The target is a DNA-binding transcriptional regulator of the MarR family from Actinomycetes: MTVDAAQLWTLNHRLLTVVLDEAGAELEALGLEPKEFFVLAEVTASPYPAQLAAALVIPKASVTVYVRNLVAKGFMRREIDDADLRRHRLVLTDDGIAARDRSFAALATAFERRLALIGPGDRAELARILTALLAPAPPASNPAASDPEKMPAKEVAR

The starting design is a minibinder of 94 residues: SRRPRRGGYTDEQVDEMDDEFIRENKDDFEYYLDSSDELIQDLLDIVFDALIDGDDDFWDPDDPRMKKFMRKLEKVKDPKFKELMRRLVRVMNA

Structure prediction before any mutation:
Amino acid sequence: MTVDAAQLWTLNHRLLTVVLDEAGAELEALGLEPKEFFVLAEVTASPYPAQLAAALVIPKASVTVYVRNLVAKGFMRREIDDADLRRHRLVLTDDGIAARDRSFAALATAFERRLALIGPGDRAELARILTALLAPAPPASNPAASDPEKMPAKEVAR
Amino acid sequence: SRRPRRGGYTDEQVDEMDDEFIRENKDDFEYYLDSSDELIQDLLDIVFDALIDGDDDFWDPDDPRMKKFMRKLEKVKDPKFKELMRRLVRVMNA
């Protein structure tokens, strides 16, 4: 069966929605908006506000709001960066680490209910496929670059 | 004024003096970085954006952004925060 990209995108979105809906009560019990969870999940790898905004593909102003909310909830702190005293680093508190880990556990439990619908071989293949899809994508096509007469001589040498 | 502004210091010496102020007041900055006061948070975002961007013109008293900053600062009720910010502005404008 051949399934086009729009159909696959729709299926992916529905799966995400089902999993988030099942975990939603636990996220709410933790006092987290779903977008705040994505901040908690990313901040260790991207501990500066501009870096975090780039990693999450959201405006820096949105990061400012989410960070303020997480600081007010006691999940995050801001520290002056010892390596560059002119900027601050975003750091999870112990409560923030616990909230992130409980949120991951709730999402994992919800997703396990979906994964239980498929066999262990399909589960392993899904992991391989998702990893492949998350590899860095090539740059978007340039119409001039698709012109065969403009292909580099190195690529056509043979 | 005993501290010459007209070229008694190199750019590296001025940067080191600015870093020294932040270092000496690190605990106060971190205390206010965790404040729930929205006006304090707005003012800190403004000054740290200017510090990160290296925006030397922002610190000029005649810059419209600094005038707006100072008007907001006067609304803050915390006198220690107001003094911290005034000292920062003096150091950065020196």

The site spans a target helix (Lys60, Thr64, Arg68, Val71), strand residues (Arg77, Arg78, Glu79, Ile80, His88) and a loop (Asp82, Leu85, Arg86, Arg87). It is rich in positive charge, with Ile80 and Leu85 offering nonpolar surface. The binder's first helix lies along the strand and loop, while its second reaches from the target helix to the loop. All structures and binding outcomes here are computational predictions, and none comes from an assay.

Each mutant is made from the current lead and compared with it, beginning with the starting design. What does Leu39Gln, in the binder's second helix, do?

Prediction: The mutant ranks about the same and is not kept. Neither leucine nor glutamine stays in contact with the target, which probably explains why a polar side chain can replace a nonpolar one here with so little effect.

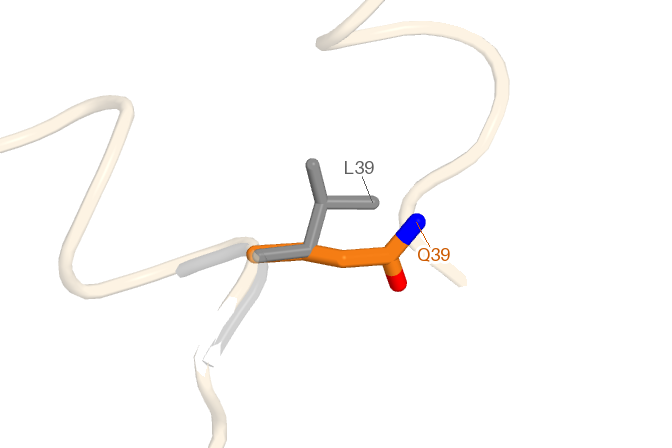
Leu39Gln is shown with the old side chain in gray and the new in orange, and no target residue, blue in these close-ups, is near enough to draw. Dashes in these pictures mark polar contacts in a single prediction; the discussion ignores those that don't recur across predictions.

How does the design respond to Asp45Ser, further along the second helix?

Prediction: The mutation is predicted to impair binding, so Asp45 stays. The aspartate forms salt bridges with target Arg68 and Arg78, whereas the serine mutant cannot be placed reliably on the target. A short, neutral serine plausibly gives up the charge attraction and offers little in exchange.

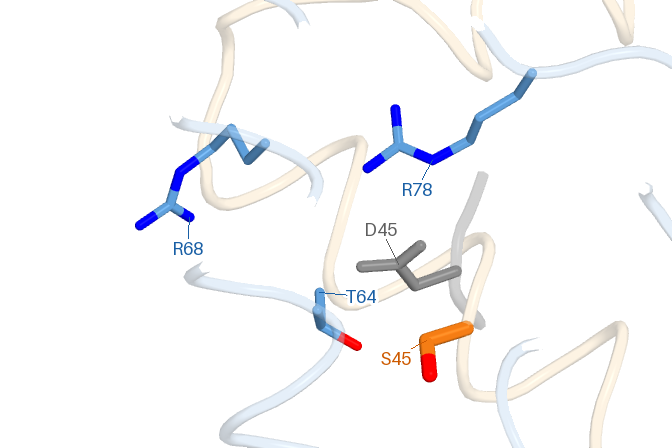
Asp45Ser is shown with target Thr64, Arg68 and Arg78.

What follows when Phe48Asn replaces an aromatic ring in the second helix with a small amide?

Prediction: Predicted affinity decreases, and Phe48 is retained. The ring rests against target Ile80 and Arg86, spanning strand and loop. With asparagine, the binding arrangement becomes uncertain, suggesting that a broad nonpolar side chain helps to seat the binder.

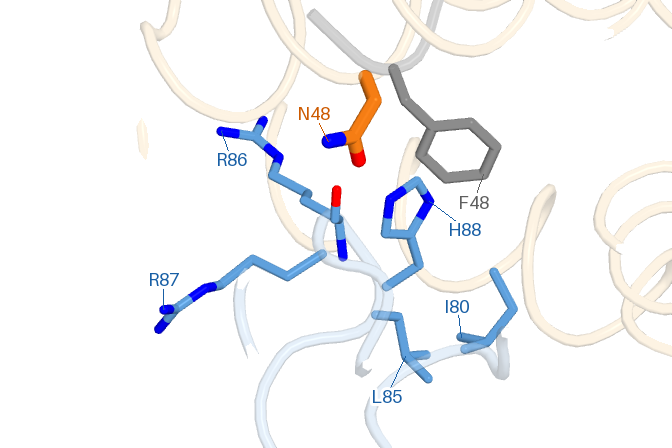
Phe48Asn appears among target Ile80, Leu85, Arg86, Arg87 and His88.

Where does Asp42Met, also in the second helix, rank against the starting design?

Prediction: It ranks lower and is set aside. Binder Asp42 makes a salt bridge with target Arg68, which uncharged methionine cannot reproduce. That loss is a likely cause, although the mutant's modelled complex is too uncertain to show what methionine does instead.

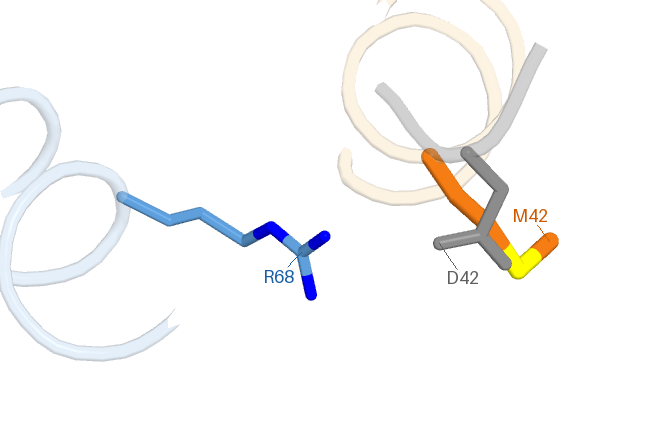
Asp42Met is shown beside target Arg68.

In the first helix, what is the effect of Asp18Thr?

Prediction: The mutation is predicted to improve binding, and this mutant becomes the current lead. Aspartate forms a salt bridge with target Arg86, while threonine nestles against the same residue. Elsewhere, binder Asp15 gains a backbone hydrogen bond with Arg86, and binder Phe48 meets target His88. Since binder Asp15 and Asp19 already pair with Arg86, close packing may be worth more at position 18 than another negative charge.

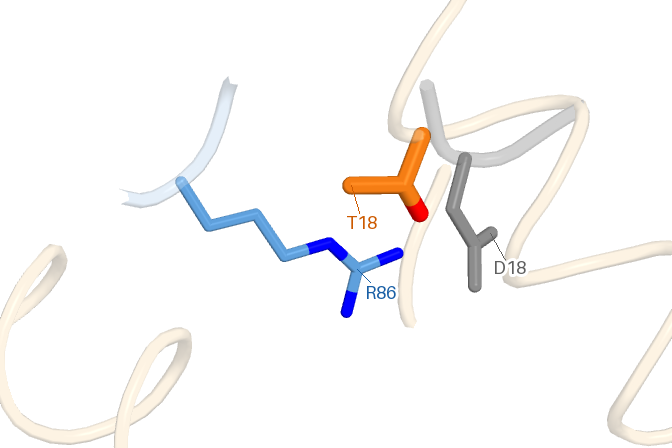
Asp18Thr is shown next to target Arg86.

With Thr18 in place, how does Lys26Arg, which preserves a positive charge in the first helix, fare?

Prediction: Predicted affinity is essentially unchanged, and Lys26 stays. Both side chains touch target Ile80 and form a salt bridge with target Asp82, and arginine adds a hydrogen bond to the Ile80 backbone. Binder Asp49 gains a salt bridge with target Lys60, while binder Phe48 loses its contact with target His88. These shifts may offset each other.

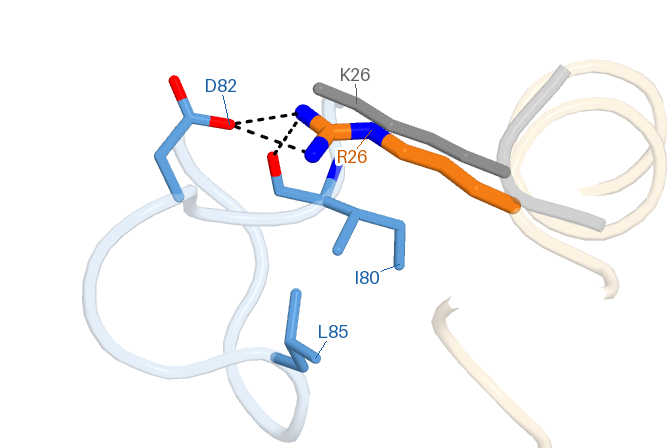
Lys26Arg appears with target Ile80, Asp82 and Leu85.

What does Asp42Met do now that the current lead carries Thr18?

Prediction: This time it ranks level with the lead, which keeps Asp42. The salt bridge with target Arg68 gives way to a glancing contact, and binder Asp45 picks up a contact with target Thr64. The same mutation is computed to be unfavorable in the starting design, so Thr18 may help the interface tolerate the loss. A mutation's effect can depend on the sequence around it.

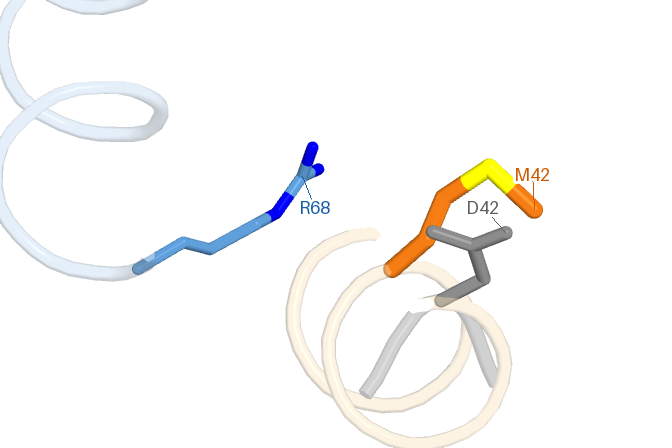
Asp42Met is shown with target Arg68 alongside.

How does Asp45Gln, which puts a longer, neutral side chain in the second helix, compare?

Prediction: It is computed to be roughly neutral and is not carried forward. Aspartate's salt bridges with target Arg68 and Arg78 disappear, and glutamine only grazes target Thor64 and Arg68. This suggests that the current lead can do without a charge at position 45.

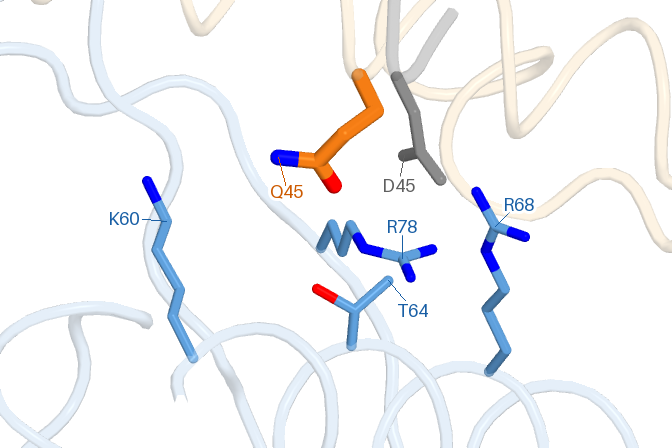
Asp45Gln is shown among target Lys60, Thr64, Arg68 and Arg78.

What happens when Leu51Phe introduces an aromatic ring later in the second helix?

Prediction: Predicted affinity increases, and Phe51 joins Thr18 in the current lead. Both leucine and phenylalanine lie against target Arg86, but a flat ring may better suit arginine's long chain and planar charged group. Other contacts also appear and could contribute: binder Asp34 meets target Val71, binder Phe48 reaches target Arg87, and binder Asp49 forms a salt bridge with target Lys60.

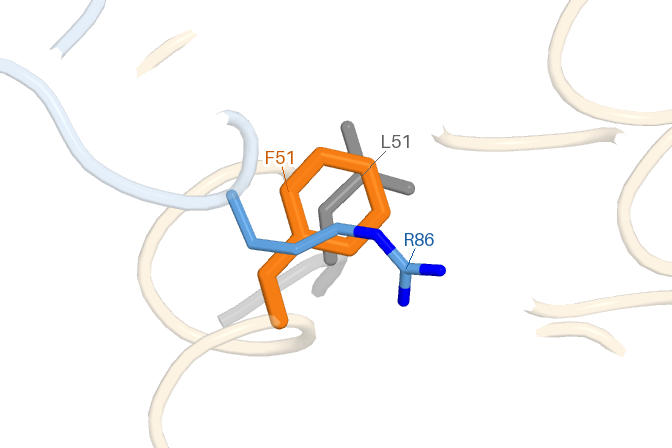
Leu51Phe is shown beside target Arg86.

At the same position, what comes of Phe51Pro?

Prediction: The mutant ranks far lower, so Phe51 remains. The ring's contact with target Arg86 is gone, proline finds no lasting partner, and binder Ile22 loses touch with target Ile80. Proline also lacks the backbone amide hydrogen that a helix uses for hydrogen bonding, so local distortion may add to the cost.

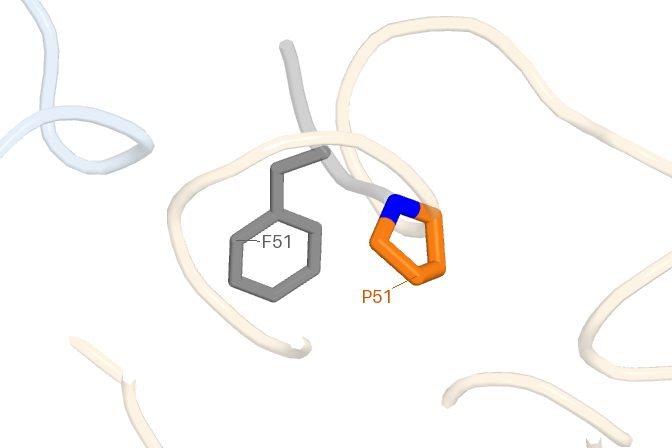
Phe51Pro is shown with the old binder overlaid on the new pose and no target residue close enough to draw.

Back in the first helix, what difference does Asp15Gln make?

Prediction: Computed binding hardly changes, and the lead keeps Asp15. Aspartate has both a salt bridge and a backbone hydrogen bond with target Arg86, whereas glutamine simply leans against it. Binder Asp19 still offers a negative charge nearby, which may make the one at position 15 dispensable.

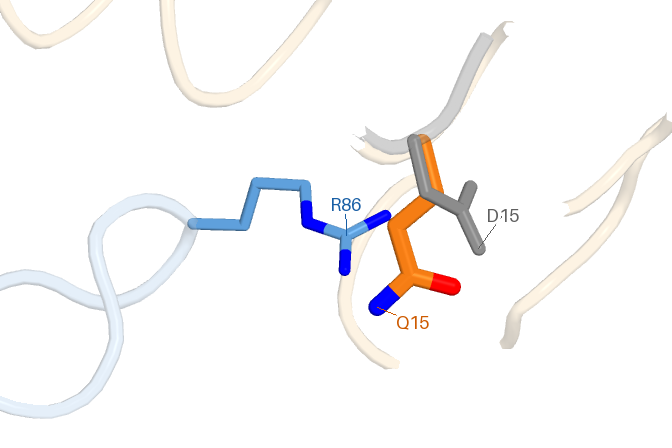
Asp15Gln appears next to target Arg86.

How does Asp45Leu, a nonpolar substitution in the second helix, affect the lead carrying Thr18 and Phe51?

Prediction: It is computed to be favorable, and Leu45 enters the current lead. Before the mutation, Asp45 pairs only with target Arg68, and leucine instead settles against target Arg78. Arg68 gains a contact with binder Glu38 and a hydrogen bond with binder Gln41, while binder Asp34 adds packing against Arg78. Meanwhile, binder Asp19 loses contact with target Leu85, as do binder Ile22 and Leu33 with target Ile80.

A reasonable reading is that leucine covers the hydrocarbon part of Arg78 while its neighbors satisfy Arg68, something small serine or polar glutamine would do less well. Those substitutions are made in different leads, however, so the comparison is loose.

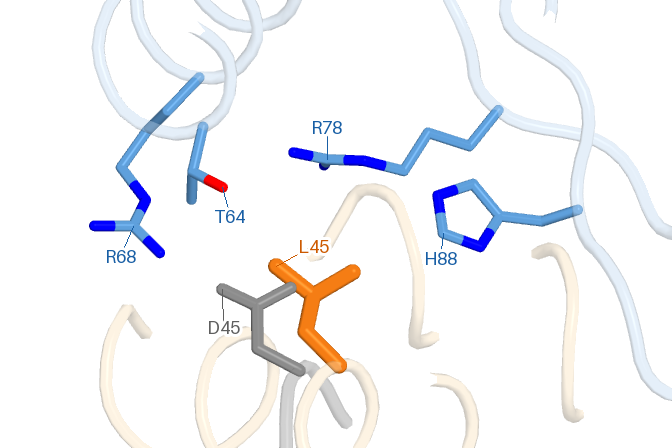
Asp45Leu is shown with target Thr64, Arg68, Arg78 and His88.

What results from Glu30Leu, another exchange of an acid for leucine, this time in the first helix?

Prediction: It is predicted to impair binding and is dropped. Glutamate lies against target Glu79 and Ile80 and hydrogen-bonds to the Ile80 backbone, despite the like charge on Glu79. Leucine preserves the packing and removes the repulsion, but loses the hydrogen bond, which appears to matter more.

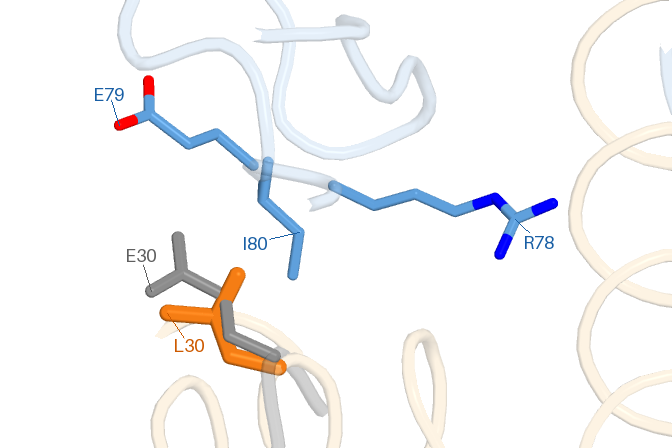
Glu30Leu appears with target Arg78, Glu79 and Ile80.

What if Glu30Lys reverses the charge at this position?

Prediction: Predicted affinity decreases sharply, and Glu30 stays. Lysine might seem a natural partner for target Glu79, but it ends up near the positive charge of target Arg77, with neither glutamate's packing nor its hydrogen bond. Repulsion and these losses probably outweigh the added contacts of binder Asp15 with target Arg86 and binder Leu33 with target Ile80.

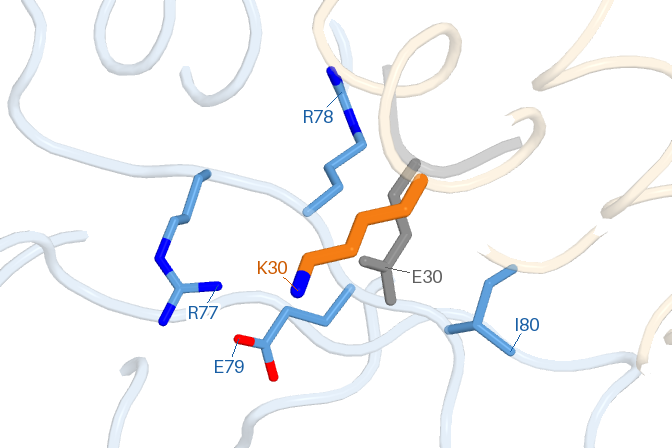
Glu30Lys is shown with target Arg77, Arg78, Glu79 and Ile80.

How does Glu30Asp, with the same charge on a shorter side chain, rank?

Prediction: It ranks far lower and is not kept. Aspartate still touches target Glu79 and hydrogen-bonds to the target's Ile80 backbone, but no longer packs against Ile80. Binder Asp34 loses a salt bridge with target Arg78, and binder Gln41 loses its packing against target Arg68. In return, binder Ile22 and Leu33 meet Ile80, and Leu33 also reaches Glu79. The shorter side chain may shift the binder to keep its hydrogen bond, though the contacts do not fully explain so large a drop.

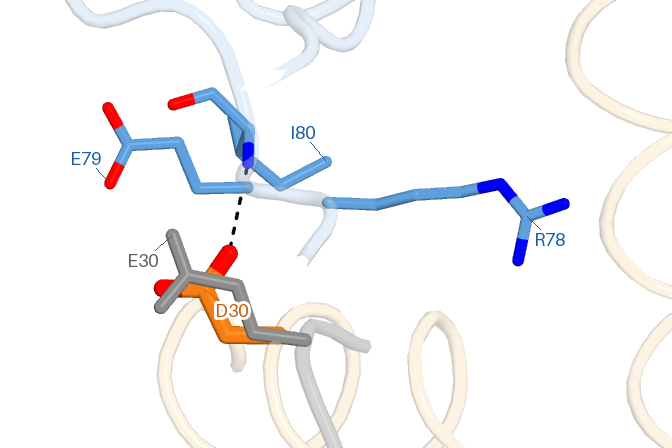
Glu30Asp is shown beside target Arg78, Glu79 and Ile80.

The best design overall carries Asp18Thr, Asp45Leu and Leu51Phe. It ranks far higher than the starting design, and its interface is modelled with confidence.

Its sequence is: SRRPRRGGYTDEQVDEMTDEFIRENKDDFEYYLDSSDELIQDLLLIVFDAFIDGDDDFWDPDDPRMKKFMRKLEKVKDPKFKELMRRLVRVMNA

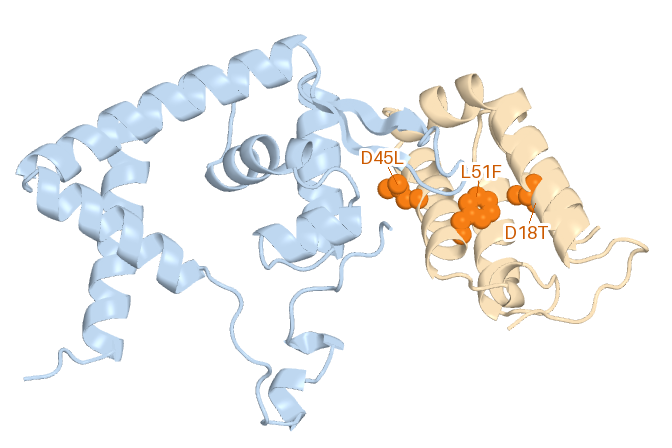
The whole final complex is shown with the target in pale blue, the binder in pale orange and the side chains that differ from the start as orange spheres.

For this target, the predictions favor a binder that packs against the arginines as well as pairing with their charges. Around target Arg86, that means threonine at binder position 18 and phenylalanine at 48 and 51, beside the acidic Asp15 and Asp19. Against target Arg78, it means leucine at binder position 45. Along the target strand, binder position 30 does best with glutamate, which seems to combine the reach for packing with a hydrogen bond to the Ile80 backbone.

The predictions are more permissive elsewhere in the binder: position 26 accepts lysine or arginine opposite target Asp82, and positions 15 and 39 tolerate glutamine. Aspartate remains the safer choice at 42, opposite target Arg68, since methionine is tolerated only in the Thr18 background. The substitutions they disfavor are serine at 45, asparagine at 48, leucine at 30 and, most strongly, proline at 51 and lysine or aspartate at 30.